Side chain by side chain: a minibinder against a DUF4440 protein

The starting design is a helical minibinder of 94 residues, modelled against a DUF4440 domain-containing protein from Niabella. Its third helix lies across a target helix and the neighbouring strand, and its fourth helix covers more of that same target helix. Nothing here is measured in a lab: the structures and the effect of each change are all computed.

Target sequence: MLLSMSVLAGQAQRGDVQQIQALMTQQVTAWNQGNLAAFMGTYWNSDSLLFVGKNGVTYGWQSTLDNYRKNYPTKDEMGQLKFTLLKIQALGTGFYNVVGKWQLTRKMGDLQGHFTLVLKKISGSWKIIQDHSS

Starting design: SLEELNEKIEPVTKEYAEKFKELYKNGPTEEQAEELIKEVAEKLKEIKDEEPEDPDIVSYSVMMNFSSALGGDSKEYFEELMEFIEGAMEVVDQ

Structure prediction before any mutation:
């Protein structure tokens, strides 16, 4: 009874950190299903989205999606994604910084790197507004 | 280290992902959910005590490893899984 009340109360009072943890898990789940549309849903759908990658800066949600499609055209190339979060830090009301490691397990060879994300709460949902991945 | 934490968490989450799925396919009673939460929390607490890390990082590591162990089923049970992990981590952090 106490744990059931605590679980229900926890869902009703889920904080920003828990929502951000869930967002990051949802993004990985979408990638591992080969669903780039759902994966991109975690990003701010705006021309002002900023993605900093190995080869430079991409401006905008659509250009970012186009680059993912170009660089990972098949499920084999997408592989299996895992995140290891290293820091979840509030930057003020409605803003978070998240630092982590990404790992892709793939038949043609594993890839890995790190990311720093700026997240903003937009219309009740957390969205990635800036992603620096290397 | 966080790497050692994740290595220790992985087998626990694999075991309890199967138990979670079996229990939750038909809607558990409160007592059934509480029992499973306490079981997994006990094992996770041992790991946390051996590999101390930031609680928010530990809870995400548990969440990520559970989601990975469930694979495609993680989408179907997403809210139930989040509630389950939150419950377990509340026990761990006591």
């Amino acid at each position: 009874m106490l744990l059931s009340m605590s679980v229900l109360a926890g869902q009703a009072q889920r904080g920003d950190v828990q929502q951000i943890q869930a967002l990051m898990t949802q993004q990985v789940t979408a990638w591992n299903q080969g669903n780039l549309a759902a994966f991109m849903g975690t990003y701010w759908n705006s021309d002002s989205l900023l993605f900093v990658g190995k080869n430079g800066v991409t401006y905008g949600w659509q250009s970012t999606l186009d680059n993912y499609r170009k660089n990972y055209p098949t499920k084999d190339e997408m592989g299996q994604l895992k995140f290891t979060l290293l820091k979840i830090q509030a930057l003020g009301t409605g803003f978070y910084n998240v630092v982590g490691k990404w790992q892709l397990t793939r038949k043609m060879g594993d890839l890995q790197g790190h990311f720093t994300l700026v997240l903003k709460k937009i219309s009740g949902s957390w969205k990635i507004i800036q992603d620096h991945s290397s | 280290s966080l790497e050692e934490l994740n290595e220790k968490i992985e087998p626990v989450t694999k075991e309890y992902a199967e138990k979670f799925k079996e229990l939750y396919k038909n809607g558990p009673t409160e007592e059934q959910a509480e029992e499973l939460i306490k079981e997994v929390a006990e094992k996770l607490k041992e790991i946390k005590d051996e590999e101390p890390e930031d609680p928010d990082i530990v809870s995400y590591s548990v969440m990520m490893n559970f989601s990975s162990a469930l694979g495609g089923d993680s989408k179907e049970y997403f809210e139930e899984l989040m509630e389950f992990i939150e419950g377990a981590m509340e026990v761990v952090d006591q």

On the strand side, the binder's Ile57 rests against target residues Leu85 through Ile88. Binder Tyr60 spans helix and strand, touching the target's Gln21, Met24, Phe83 and Leu85. The binder's Met63, Met64 and Phe78 line the target helix, while its Glu79 and Glu86 form salt bridges with target Arg14. Each design below alters the best binder so far, called the parent.

Phe78→Tyr ranks far worse than the starting design. The phenylalanine, on the fourth helix, lies against target Ala22, Thr25 and Gln26, whereas the tyrosine version cannot be placed on the target with confidence. The added hydroxyl may be hard to accommodate, but there is no reliable structure to check that against.

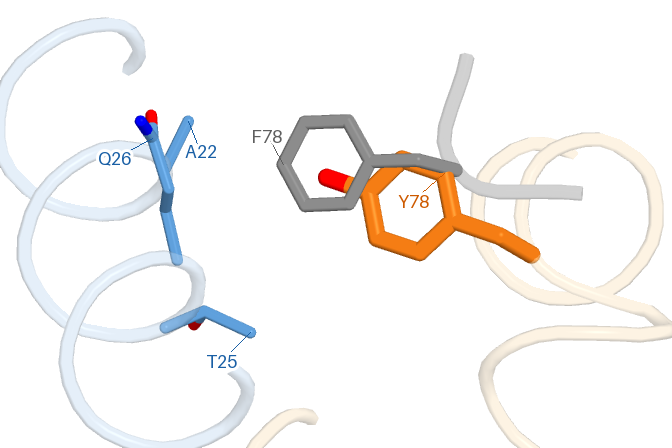
Phe78→Tyr beside target Ala22, Thr25 and Gln26, with the old side chain in gray, the new one in orange and the target's residues in blue. Each close-up shows one of several predicted models, with close polar atoms joined by dashes; the text counts only contacts that most of the models share.

With Ser59→Gly, the modelled interface improves greatly, and this design becomes the parent. The serine, on the third helix, hydrogen bonds to target Gln21, which glycine only grazes. Binder Met63 gains target Ala22, while binder Phe78 leaves Ala22 and Gln26. Giving up a hydrogen bond is no obvious route to a gain, but removing the side chain may let the third helix settle more comfortably.

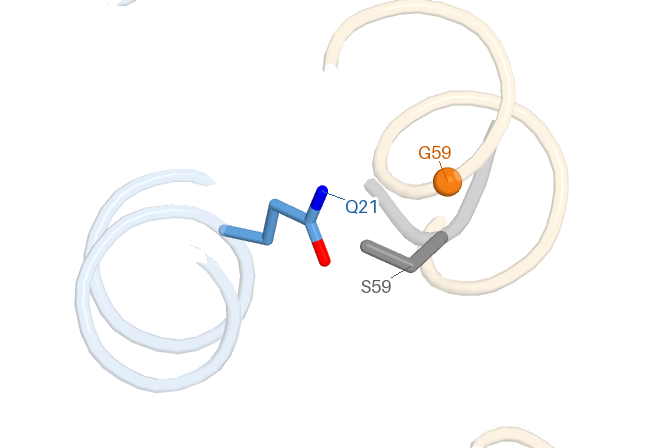
Ser59→Gly next to target Gln21.

Tyr60→Phe makes a much poorer predicted binder than the new parent. The ring keeps target Gln21, Met24 and Leu85 and adds Phe83, but the binder shifts, its Met63 losing target Ala22 as its Phe78 picks up Thr25. Since the ring itself loses no partner, the cost may lie in the altered seating.

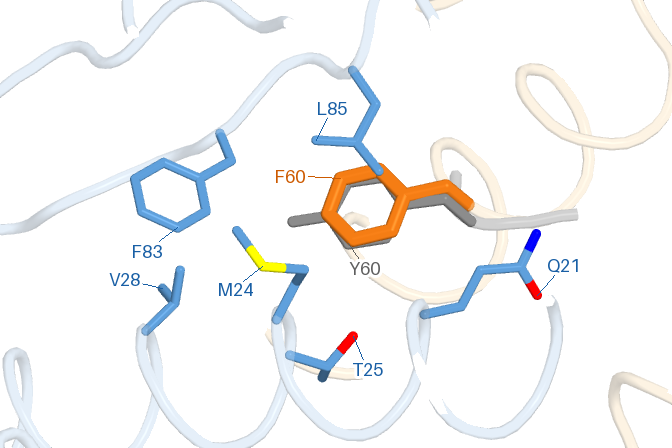
Tyr60→Phe among target Gln21, Met24, Phe83 and Leu85.

Phe78→Leu scores below the parent. In this pose the phenylalanine touches Met1, at the very start of the target chain, and leucine finds no lasting partner. The smaller side chain probably lacks the ring's reach and broad face.

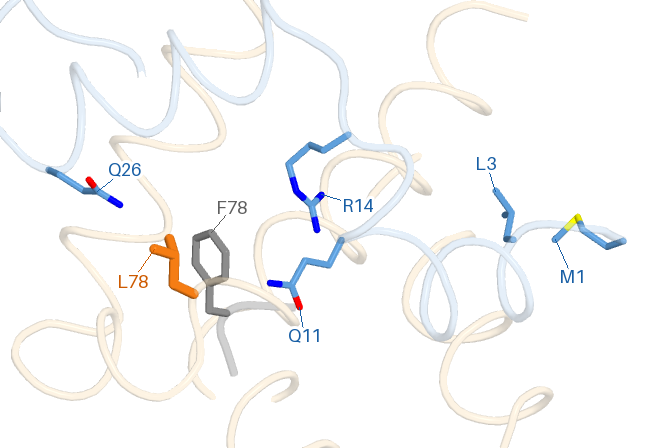
Phe78→Leu with target Met1, Leu3, Gln11, Arg14 and Gln26.

Predicted affinity falls sharply with Met63→Asp. Methionine extends from the third helix onto target Gln21 and Ala22, and with aspartate no dependable complex emerges. A short, charged side chain is costly to shield from water and is likely a poor substitute for that nonpolar packing.

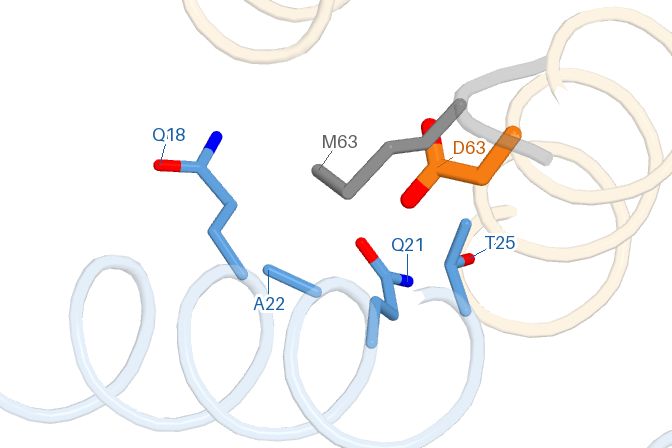
Met63→Asp facing target Gln18, Gln21, Ala22 and Thr25.

Ser68→Leu, further along the third helix, ranks far worse. The serine has no consistent contact with the target, while leucine reaches target Lys82 and the binder moves. The new contact may come at the expense of a better fit across the whole surface.

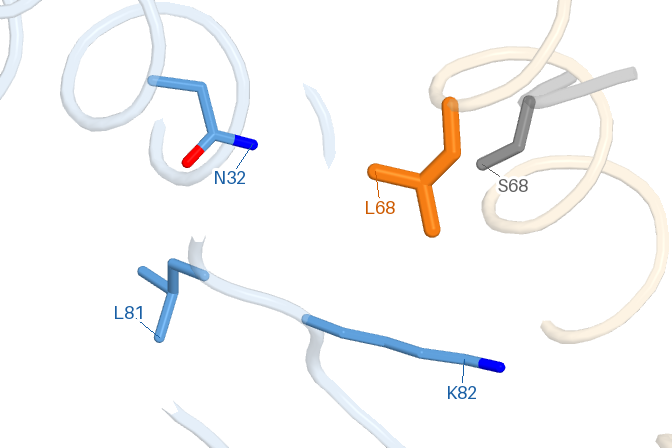
Ser68→Leu near target Asn32, Leu81 and Lys82.

The combination Tyr60→Phe + Glu76→Lys + Glu86→Ala scores far below the parent. Phe60 again adds target Phe83 in a shifted pose. Position 76 has no stable target contact with either charge, and Ala86 only brushes target Gln18, where the glutamate packed. Elsewhere, binder Lys75 and Phe78 gain contacts on the target helix, and binder Met63 loses Ala22. The blame cannot be divided, though Tyr60→Phe is already costly alone.

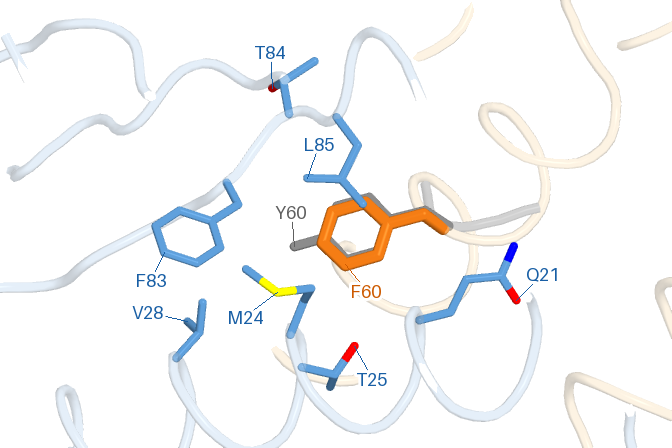
The Tyr60→Phe change with target Gln21, Met24, Phe83, Thr84 and Leu85.

With Met63→Ala, the modelled interface deteriorates severely. The side chain that lay on target Gln21 and Ala22 is cut back to a methyl group, and the binder's placement becomes uncertain. Alanine is uncharged and suits helices, so this suggests that the position needs methionine's bulk, and that charge need not be the whole trouble with aspartate.

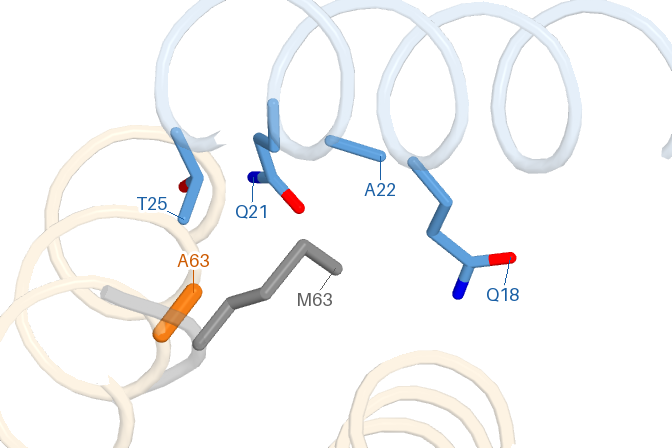
Met63→Ala opposite target Gln18, Gln21, Ala22 and Thr25.

Ile57→Leu + Phe78→Met + Glu79→Phe is a far poorer predicted binder. In the parent, these positions respectively cover the target strand from Leu85 to Ile88, touch target Met1 and pair with target Arg14. Phenylalanine cannot keep that salt bridge, but the design yields no trustworthy pose, and no single change can be held responsible.

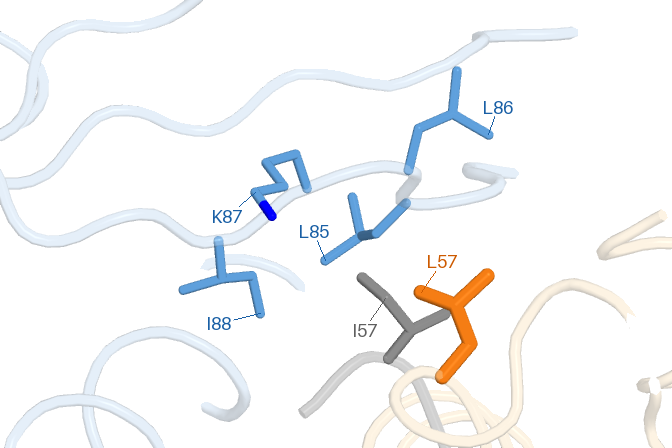
Ile57→Leu, laid onto the parent's pose, beside target Leu85, Leu86, Lys87 and Ile88.

Met63→Gln lowers predicted affinity steeply. Glutamine, about as long as methionine, stays against target Gln21 and hydrogen bonds to it and to Thr25, but no longer covers Ala22. Binder Lys75 and Phe78 also gain target Gln33 and Gln26, respectively. An amide must give up bonds to water to enter an interface, so the new hydrogen bonds plausibly fail to repay the lost nonpolar packing.

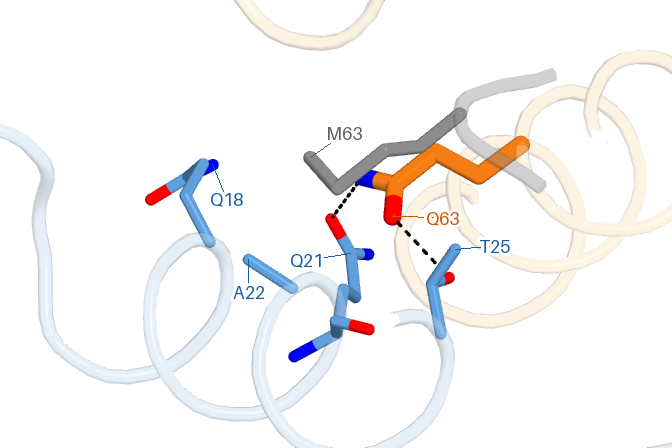
Met63→Gln with target Gln18, Gln21, Ala22 and Thr25.

Tyr60→Phe + Met64→Gln + Lys75→Met ranks better, and all three changes pass into the new parent. Where Met64 lay on target Thr25 and Val28, Gln64 turns to the strand, packing against Lys82 and Phe83 and hydrogen bonding to the Phe83 backbone. Met75 meets target Thr29 and Gln33, where lysine had no regular partner, and Phe60 adds target Phe83. As the pose shifts, binder Phe78 gains target Thr25 and Gln26, and target Ala22 trades binder Met63 for binder Met82.

Since Tyr60→Phe alone scores so poorly, one or both of its companions apparently offset its cost or suit the shifted pose.

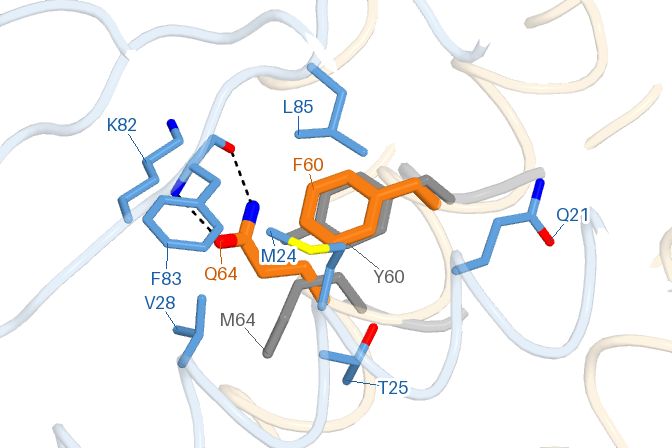
Tyr60→Phe + Met64→Gln among target Gln21, Met24, Thr25, Val28, Lys82, Phe83 and Leu85.

Gln64→Ile scores far below this parent. Isoleucine goes back to target Thr25 and Val28, giving up the strand contacts and the backbone hydrogen bond, and binder Phe78 loses Thr25. Exposed backbone groups on a strand call for a polar partner, which suggests that glutamine's amide matters in this arrangement.

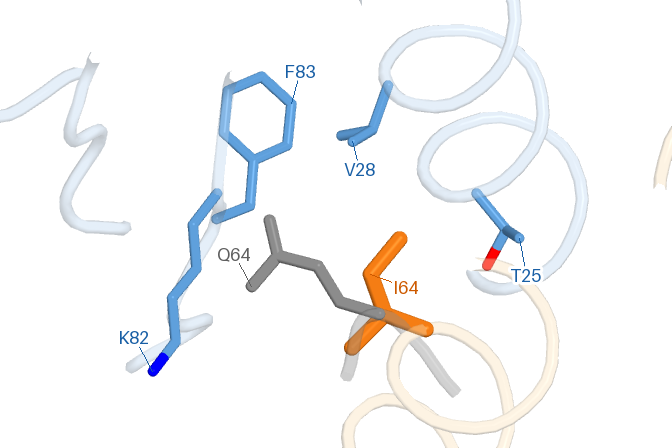
Gln64→Ile with target Thr25, Val28, Lys82 and Phe83.

Predicted affinity falls with Ile57→Val. Valine, one carbon smaller, holds on to target Leu85 and Leu86 but no longer reaches Lys87 or Ile88. Reduced coverage of this largely nonpolar stretch of strand is the likely cost.

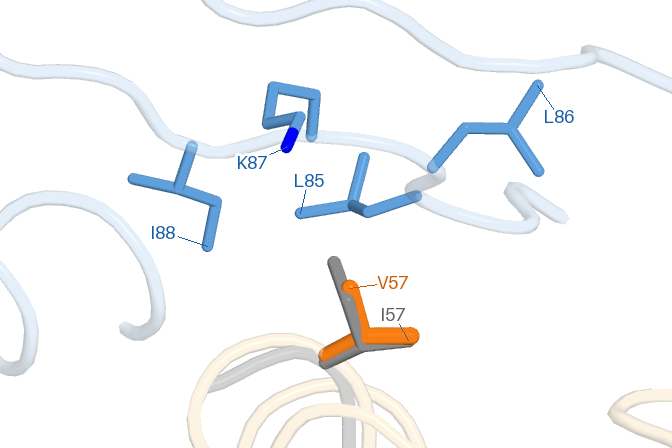
Ile57→Val along target Leu85, Leu86, Lys87 and Ile88.

Phe60→Leu ranks far worse than the parent. The ring sits between Gln21 and Met24 on the target helix and Phe83 and Leu85 on its strand, and with leucine there is no convincing placement of the binder. Being hydrophobic seems insufficient here, where a broad aromatic ring may be needed to span the gap.

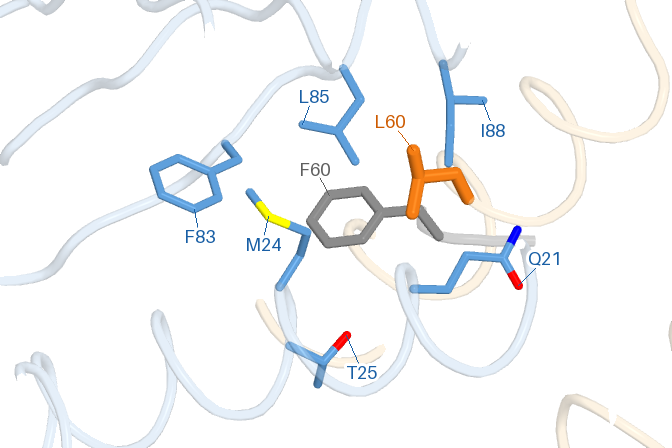
Phe60→Leu among target Gln21, Met24, Thr25, Phe83, Leu85 and Ile88.

For Pro55→Arg + Phe78→Ile + Glu86→Asp, the modelled interface deteriorates. Proline only skims target Gln21, and arginine finds no lasting contact. Ile78 touches target Ala22 in place of Thr25 and Gln26, and the shorter Asp86 hydrogen bonds to target Gln18 but drops the salt bridge to Arg14. The binder's Met63, Met75 and Met82 gain contacts, while its Gln64 loses target Lys82. Any of the losses could matter, and this design does not separate them.

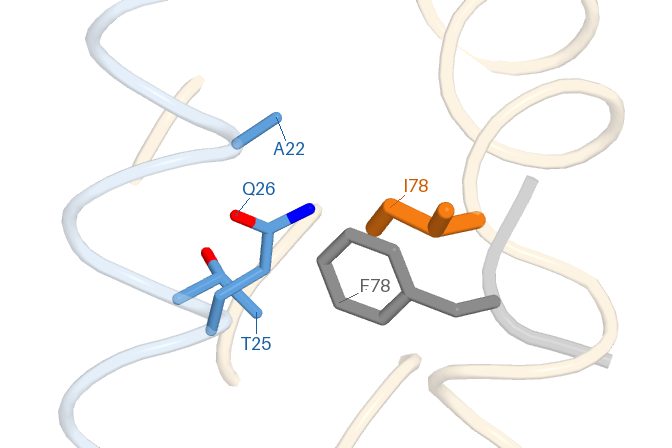
The Phe78→Ile change beside target Ala22, Thr25 and Gln26.

Met63→Phe gives a poorer predicted binder. The ring keeps methionine's contacts with target Gln21 and Thr25 and adds Ala22, so the contacts alone do not explain the result. A flexible chain may simply follow this helix surface better than a rigid ring.

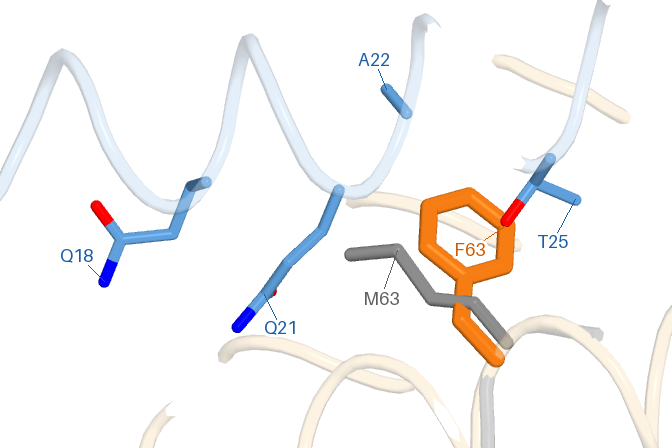
Met63→Phe facing target Gln18, Gln21, Ala22 and Thr25.

With Asn6→Asp, predicted affinity rises, and the change is carried forward. The asparagine, on the binder's first helix, has no persistent target contact, whereas aspartate forms a salt bridge with target Lys82. The two side chains are nearly the same size, so the gain probably comes from adding a complementary charge without crowding the interface.

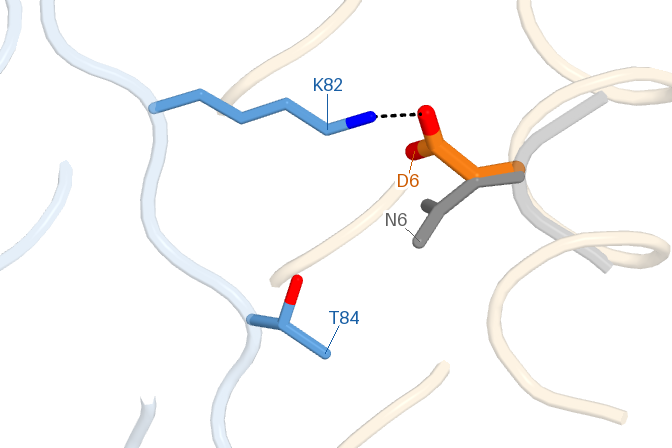
Asn6→Asp near target Lys82 and Thr84.

Phe78→Leu, made this time in the parent carrying Asp6, ranks worse. Phenylalanine now covers target Ala22, Thr25 and Gln26, of which leucine keeps only Gln26. Binder Ile57 gains target Lys87 and binder Met82 gains target Arg14, but these apparently do not make up for the smaller footprint on the helix.

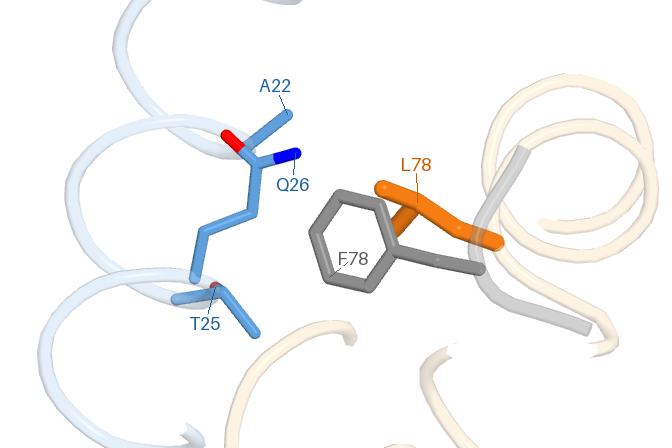
Phe78→Leu beside target Ala22, Thr25 and Gln26.

Ser68→Leu, repeated on the current parent, scores about level with it and is not kept. Leucine again reaches target Lys82 where serine had no firm contact, and binder Ile57 adds target Lys87. This time the pose holds, which may be why the earlier heavy penalty is absent.

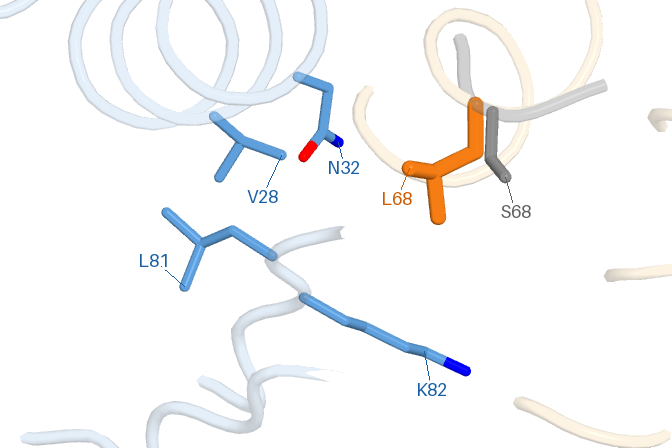
Ser68→Leu with target Val28, Asn32, Leu81 and Lys82.

The best design overall carries Asn6→Asp + Ser59→Gly + Tyr60→Phe + Met64→Gln + Lys75→Met. It ranks far better than the start, and its interface is predicted with confidence.

Final design: SLEELDEKIEPVTKEYAEKFKELYKNGPTEEQAEELIKEVAEKLKEIKDEEPEDPDIVGFSVMQNFSSALGGDSMEYFEELMEFIEGAMEVVDQ

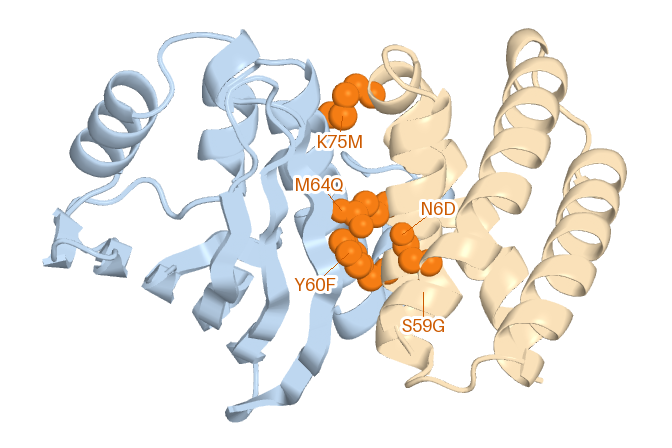
The whole final complex, with the target in pale blue, the binder in pale orange and the side chains that differ from the start as orange spheres.

Against this target, the predictions favor a binder that covers helix and strand together with closely fitted nonpolar side chains. That means isoleucine at binder position 57 to reach along the strand, an aromatic ring at 60 to bridge strand and helix, and methionine at 63 and phenylalanine at 78 against the helix. Glycine is strongly preferred to serine at 59, beside target Gln21. The choice of ring at 60 depends on its neighbours, since phenylalanine comes out ahead only in the company of binder Gln64 and Met75.

Around that core, the predictions favor polar groups with specific partners: binder Gln64 for the backbone of target Phe83, and binder Asp6 for target Lys82. The best design also keeps its Glu79 and Glu86 paired with target Arg14, though neither is tested alone. The predictions argue against trimming the side chains at 57, 60, 63 or 78, putting a polar group or a ring at 63, adding a hydroxyl at 78, or exchanging Gln64 for isoleucine. Nor do they reward an extra contact for its own sake, as leucine at 68 is neutral at best.